# Antibody variants against a Xanthomonadales nucleotide pyrophosphohydrolase

The target is a nucleotide pyrophosphohydrolase from Xanthomonadales: MDFSDLEKSALQLNALYEQLETLRYGRVWTTQELALGFVGDVGDLAKLIQAEAGVRTIDDHKAKLGHELSDCLWSILVLANKCGIDLEAEFVKNTREIAAHVAGELEGQTSTG

The starting antibody Fv, numbered sequentially along its heavy (H:) and light (L:) chains, is: VH: QVQLQESGPGLVKPSETLSLTCTVSGFYGKRIYYHWVRQAPGKGLEWLGVIFMKVNVHYNTPFTSRLTISVDTSKNQFSLKLSSVTAADTAVYYCARVDVGLEVHWGQGTLVTVSS VL: EIVLTQSPDFQSVTPKEKVTITCRASQSVDNLLHWYQQKPDQSPKLLIKHASELVSGIPSRFSGSGSGTDFTLTINSLEAEDAATYYCQQSTIDTSTFGQGTKLEIK

Co-folded model of the target and the binder:
Amino acid sequence: MDFSDLEKSALQLNALYEQLETLRYGRVWTTQELALGFVGDVGDLAKLIQAEAGVRTIDDHKAKLGHELSDCLWSILVLANKCGIDLEAEFVKNTREIAAHVAGELEGQTSTG
Amino acid sequence: QVQLQESGPGLVKPSETLSLTCTVSGFYGKRIYYHWVRQAPGKGLEWLGVIFMKVNVHYNTPFTSRLTISVDTSKNQFSLKLSSVTAADTAVYYCARVDVGLEVHWGQGTLVTVSS
Amino acid sequence: EIVLTQSPDFQSVTPKEKVTITCRASQSVDNLLHWYQQKPDQSPKLLIKHASELVSGIPSRFSGSGSGTDFTLTINSLEAEDAATYYCQQSTIDTSTFGQGTKLEIK
């Protein structure tokens, strides 16, 4: 399964949610509402990371961590689509540029040192 | 079966903040809507607001300056804070959960009296 | 702001009679209108969703009709246990409004 397959799965689920939301309330959630939901998911992820470190107690935190990471990924994929962003292309471009910059800085450090 | 239970002080002094918590069995934050509704003695139902996807809120217009609804998923709870209360805020307060398919679960309600 | 006006406010009825309660919305709510029953000292109970869909477990003597601005709850052959206050509710993601209520009593 590649990145494109994950995108398709996330968008198919979102399409089902939008059908249900329309039937239930006559509209779909806005992009802003989805973004706020993502902020909520990130907050819960941070608490679960605290539980992994033993700083906080949360029942069944390992399983909940997996679920929360999946929810965060779903949110990013759906938000990118709603904003018209080719997320795979942006990720590859950005990580390549940053890696080249960091590699150059590391080369400079070893040359002076 | 989903169950909801309101908790908090039954007596609040005027000008203070009314604070209630609803504990929900099997709490999930996705595609579920959590409401607060109140009913003054001898009066009708009054919707206060909703929270969904953990942080998305909508409040009934008269309460926008005084009302805060929030969620703590680690405790399976959502909460209501109503600031600057008066005797007019005396009511039975209900929490409610609207599931997929518009299935609705209500708490039993808790009476909050605002009095000196 | 959507206002829901119920009629009548109060009705005293004889068992086995047909009861009709109306709800008028100040603007169209399409079919996003629901009916609740509330007995003294109890939480509200959903009877009808989306104007006409009977909720599972609710007796078939209850029915709902209407769309847009004019809605009706009908109790066909009233039972003694139906003595309660009835509320219409419009509900979207953004807002919810209840009617003022209709109290039914048994003669």

All structures and binding outcomes here are predictions, with no experimental measurements behind them.

## 1. H:F52A

H:F52A, in CDR-H2, is predicted to impair binding. The phenylalanine rests against W29 and E33 of the target, whose residues carry no prefix. Alanine removes the ring and probably leaves that surface uncovered, but the variant cannot be placed reliably enough to tell. The starting sequence remains the working design.

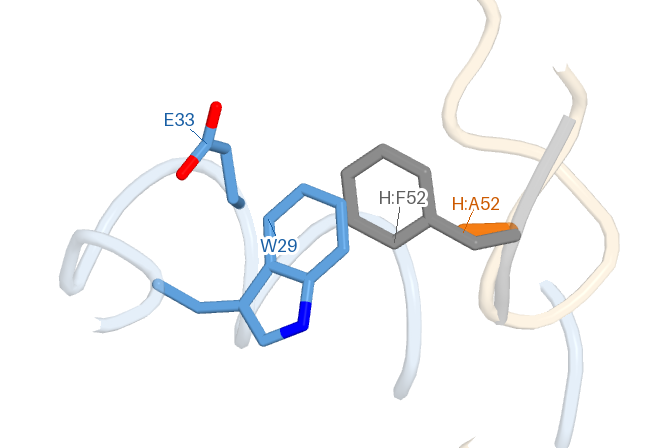
H:F52A is shown beside target W29 and E33, with the old side chain gray, the new one orange and the target residues blue. Throughout, dashed lines are the polar contacts of just the one model drawn; the text counts only contacts that most of the models share.

## 2. H:F52R

With H:F52R, predicted binding is about the same. Arginine keeps the contact with W29 and forms a salt bridge to E33, but it sits near the positive R27, and both H:N56 and H:H58 lose their hydrogen bonds to E33. These gains and losses plausibly cancel. The working design keeps phenylalanine.

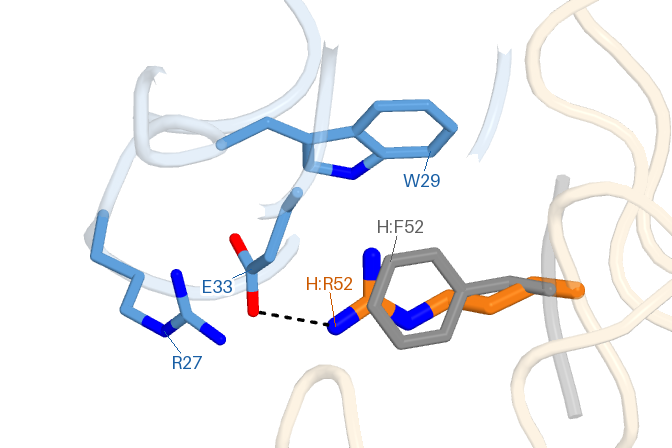
H:F52R is shown with target R27, W29 and E33.

## 3. L:S91L

The CDR-L3 change L:S91L is predicted to improve binding. Serine only grazes Y25, whereas leucine lies against it, probably burying more of the aromatic ring. Nearby, H:D99 gains a backbone hydrogen bond to Y25 and L:L32 reaches G26. This appears to outweigh H:Y33 losing contact with R24 and L:K49 approaching that like charge. The change enters the working design.

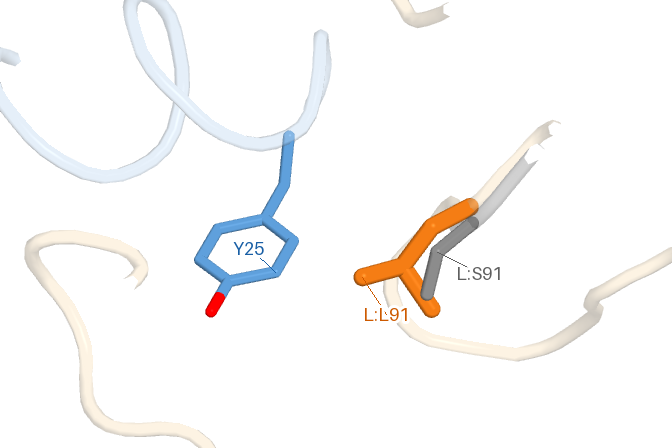
L:S91L is shown next to target Y25.

## 4. H:N56R and H:D99Y

Combining H:N56R in CDR-H2 with H:D99Y in CDR-H3 makes the modelled interaction much weaker. In the working design, H:N56 hydrogen-bonds to the E33 backbone and touches L36, while H:D99 has its backbone bond to Y25. The larger replacements may not fit these sites, but their placement is uncertain and neither can be blamed alone. Both are dropped.

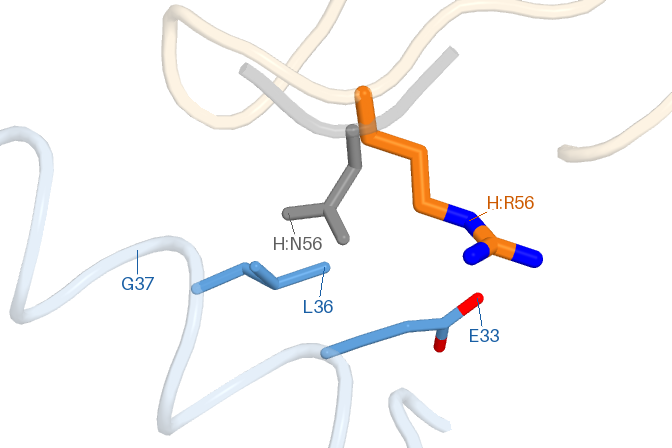
H:N56R is shown with target E33, L36 and G37.

## 5. H:M53D and H:V55L

The design carrying H:M53D and H:V55L, both in CDR-H2, is predicted to bind far better. Valine reaches only L36, while leucine extends along the target helix to V39 and G40 as well. Glycine has no side chain, so it leaves room for a nonpolar group to lie close to the helix.

Aspartate keeps methionine's contacts with W29 and G37, gives up L34 and sits near the negative D41. Meanwhile H:K54 settles against D41, perhaps easing that repulsion, and H:K30 meets W74. Leucine's wider reach is an appealing explanation, but this design does not separate the changes. Both are carried forward.

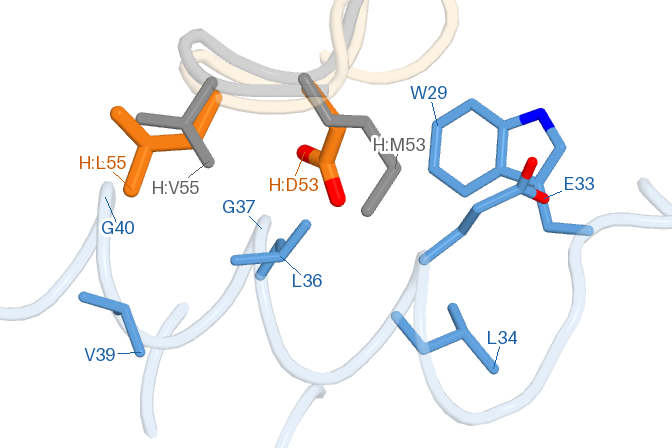
H:M53D and H:V55L are shown with target residues including W29, L34, L36, G37, V39 and G40.

## 6. H:D99G and L:E53Y

H:D99G in CDR-H3 and L:E53Y in CDR-L2 leave predicted binding essentially unchanged. Glycine makes a backbone hydrogen bond to R24 in place of the one to Y25, suggesting that the aspartate side chain is dispensable. Tyrosine gives up the L:E53 salt bridge to R24 and finds no lasting partner. H:R31 loses its salt bridge to E21 but gains contacts with L20 and R24, which may compensate. Neither change is kept.

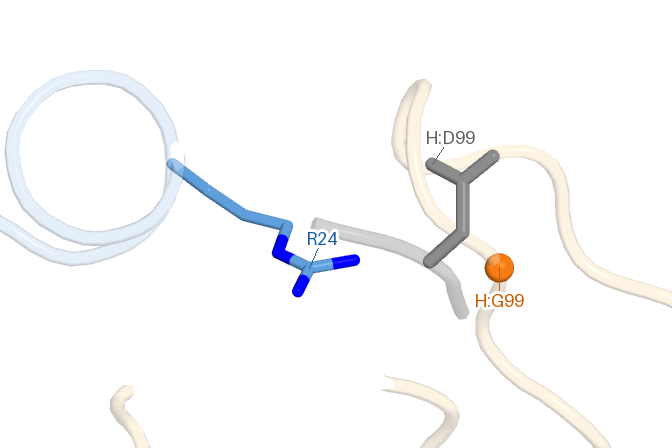
H:D99G is shown beside target R24.

## 7. H:F52I

H:F52I underperforms the working design in silico. Isoleucine still touches W29 but no longer reaches E33, and the adjacent H:D53 comes away from W29 and G37. Hydrophobicity alone seems insufficient here: a short, branched side chain may support the loop less well than a flat ring. Phenylalanine stays.

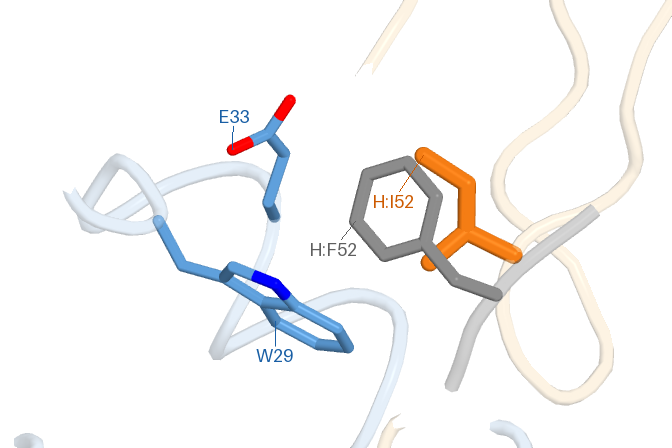
H:F52I is shown with target W29 and E33.

## 8. H:D53W and H:L55A

Together, H:D53W and H:L55A are predicted to weaken binding. Tryptophan adds contacts with L34 and W74 and replaces the like-charge pairing at D41 with a hydrogen bond. Alanine retains L36 but loses V39 and G40. The lost helix coverage may outweigh tryptophan's gains, or the large ring may carry its own cost, since added contacts need not be favorable. The working design is unchanged.

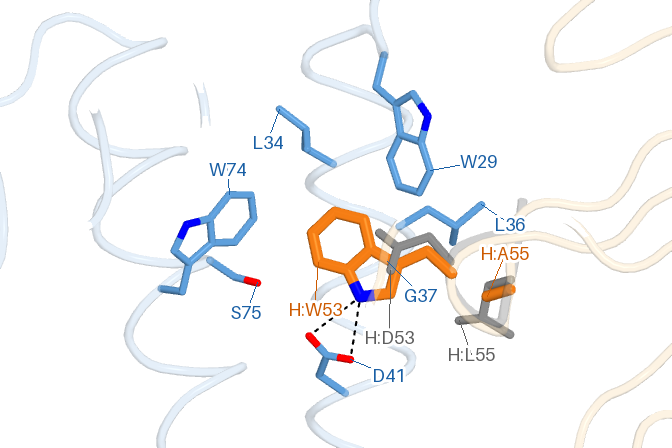
H:D53W and H:L55A are shown with target residues including W29, L34, L36, D41 and W74.

## 9. H:F52I and H:L55V

The modelled interaction gets weaker with H:F52I and H:L55V. Isoleucine again loses E33, valine falls short of V39 and G40, and the intervening H:D53 and H:K54 fit less closely against G37 and D41. Because H:F52I already underperforms by itself, the cost of shortening the leucine remains unclear. Both changes are set aside.

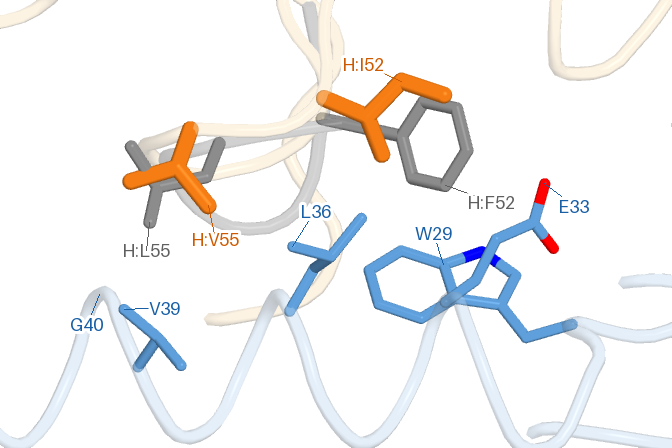
H:F52I and H:L55V are shown with target W29, E33, L36, V39 and G40.

## 10. H:H58Y and H:L102F

H:H58Y in CDR-H2, paired with H:L102F in CDR-H3, is predicted to strengthen binding. Histidine makes only marginal contact with E33 in the working design, while the longer tyrosine hydrogen-bonds to it. Phenylalanine covers R24 as well as Y25, and both residues have flat groups that suit an aromatic partner. H:V98 also meets Y25, as L:L91 loses that contact. Either change could account for the gain, and both join the working design.

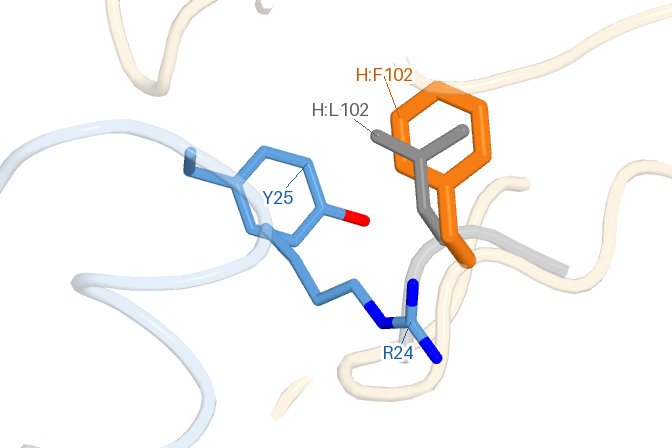
H:L102F is shown beside target R24 and Y25.

## 11. H:Y28F and H:N56L

With H:Y28F in CDR-H1 and H:N56L in CDR-H2, the design is predicted to bind worse. Neither ring at H:28 has a consistent target contact. Leucine at H:56 keeps E33 and L36 and adds W29, but its side chain cannot hydrogen-bond to the E33 backbone. H:F52 also loses E33, and H:Y33 loses a hydrogen bond to E21. Removing the amide is the likelier cause, though an indirect effect of H:Y28F remains possible. Neither is retained.

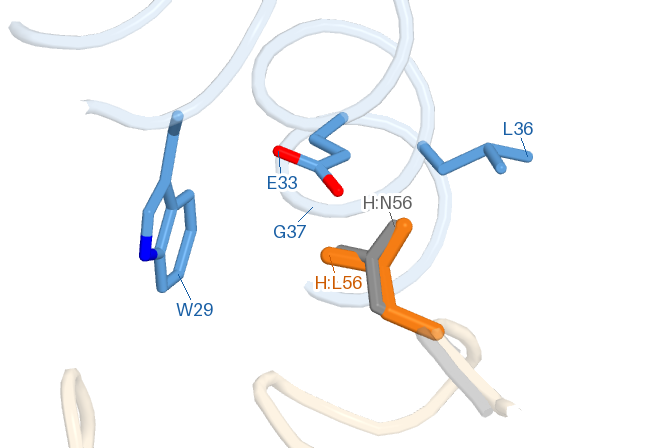
H:N56L is shown with target W29, E33, L36 and G37.

## 12. H:Y33W and H:V100W

Introducing H:Y33W in CDR-H1 and H:V100W in CDR-H3 is predicted to impair binding. Tryptophan at H:33 still lies against Y25 and W29 but lacks tyrosine's hydrogen bonds to E21 and W29. At H:100, the larger residue keeps L20 and loses E21. The extra bulk seems to displace useful interactions, although the share of each change is unknown. Both are discarded.

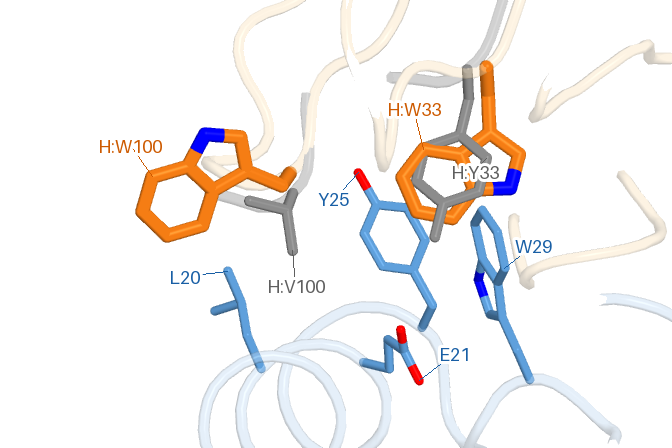
H:Y33W and H:V100W are shown with target L20, E21, Y25 and W29.

## 13. H:F52W

The single change H:F52W underperforms in silico. Tryptophan touches W29 and E33 just as phenylalanine does, so its own contacts do not explain the result. Elsewhere, H:Y33 fits less closely against W29, as does H:K54 against D41, and H:K30 loses W74. The larger ring may be shifting the surrounding loops. The working design keeps H:F52.

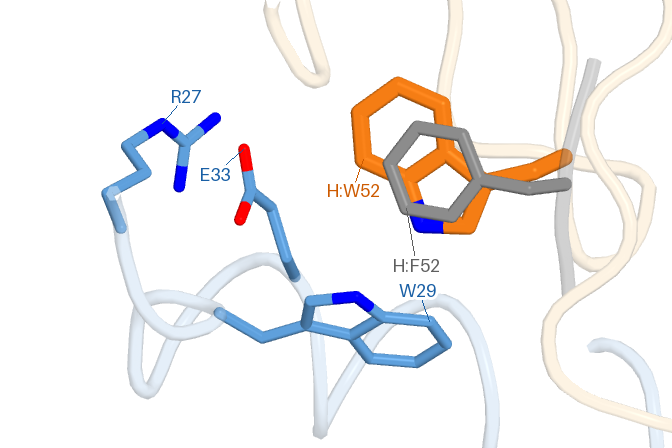
H:F52W is shown with target R27, W29 and E33.

## 14. H:D53N and L:L32M

Predicted binding holds roughly steady with H:D53N in CDR-H2 and L:L32M in CDR-L1. Asparagine preserves the W29 and G37 contacts, removes the charge near D41 and hydrogen-bonds to the E33 backbone. Methionine keeps Y25 and adds R24, while H:V100 loses E21. The contacts do not explain why these apparent gains bring no benefit, though the aspartate's charge may cost little to begin with. Neither change is adopted.

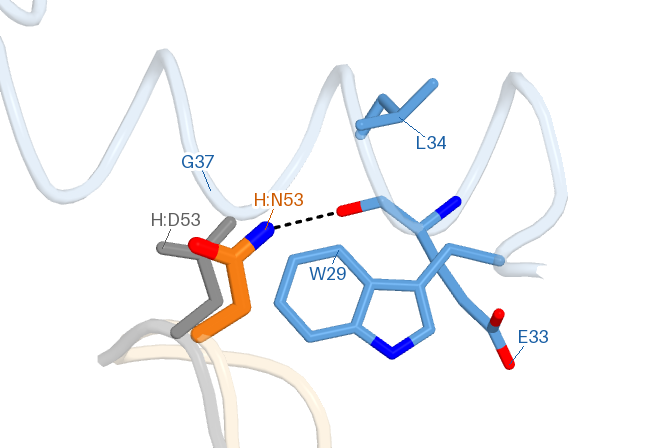
H:D53N is shown with target W29, E33, L34 and G37.

## 15. H:F52R and H:V100W

The pairing of H:F52R and H:V100W is predicted to weaken binding greatly. It alters both the ring that meets W29 and E33 and the valine that meets L20 and E21, and no dependable bound arrangement emerges. Arginine is tolerated in design 2, and H:V100W also appears in the underperforming design 12, so suspicion falls on tryptophan. However, the backgrounds differ and H:V100W is never tested alone. The working design stands.

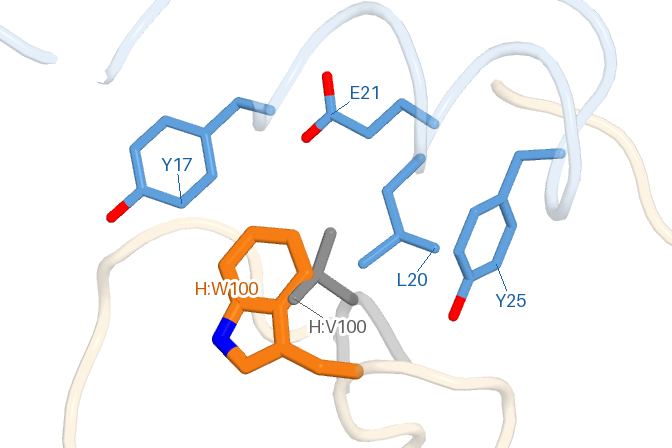
H:V100W is laid onto the working design's pose, with target Y17, L20, E21 and Y25.

## What the predictions favor

Design 10 ranks best overall and is predicted to bind far better than the start, with a confidently modelled interface. It carries H:M53D, H:V55L, H:H58Y, H:L102F and L:S91L.

Its sequence is: VH: QVQLQESGPGLVKPSETLSLTCTVSGFYGKRIYYHWVRQAPGKGLEWLGVIFDKLNVYYNTPFTSRLTISVDTSKNQFSLKLSSVTAADTAVYYCARVDVGFEVHWGQGTLVTVSS VL: EIVLTQSPDFQSVTPKEKVTITCRASQSVDNLLHWYQQKPDQSPKLLIKHASELVSGIPSRFSGSGSGTDFTLTINSLEAEDAATYYCQQLTIDTSTFGQGTKLEIK

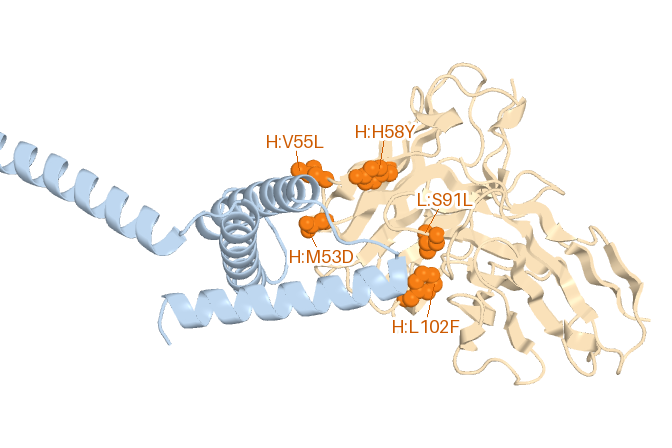
The whole final complex is shown with the target pale blue, the binder pale orange and the side chains that differ from the start as orange spheres.

Along W29 and the target helix from E33 to D44, CDR-H2 carries the interface. The predictions favor phenylalanine at H:52, a compact polar residue at H:53, leucine at H:55 to span L36, V39 and G40, and hydrogen-bond donors to E33 at H:56 and H:58. H:K54 supplies a positive charge for D41, D44 and E68, though it is never varied.

Around E21, R24 and Y25, the favored design combines a hydrogen-bonding tyrosine at H:33, a small hydrophobic residue at H:100, an aromatic ring at H:102 and leucine at L:91. Salt bridges from H:R31 to E21, L:E53 to R24 and L:D94 to R27 surround this patch.

The predictions argue against alanine, isoleucine or tryptophan at H:52. With less certainty, because the evidence comes from paired changes, they also discourage shortening H:L55, replacing the amide of H:N56, or adding bulk at H:33, H:99 and H:100. Overall, they favor side chains that extend coverage of the target while leaving their neighbors' hydrogen bonds in place.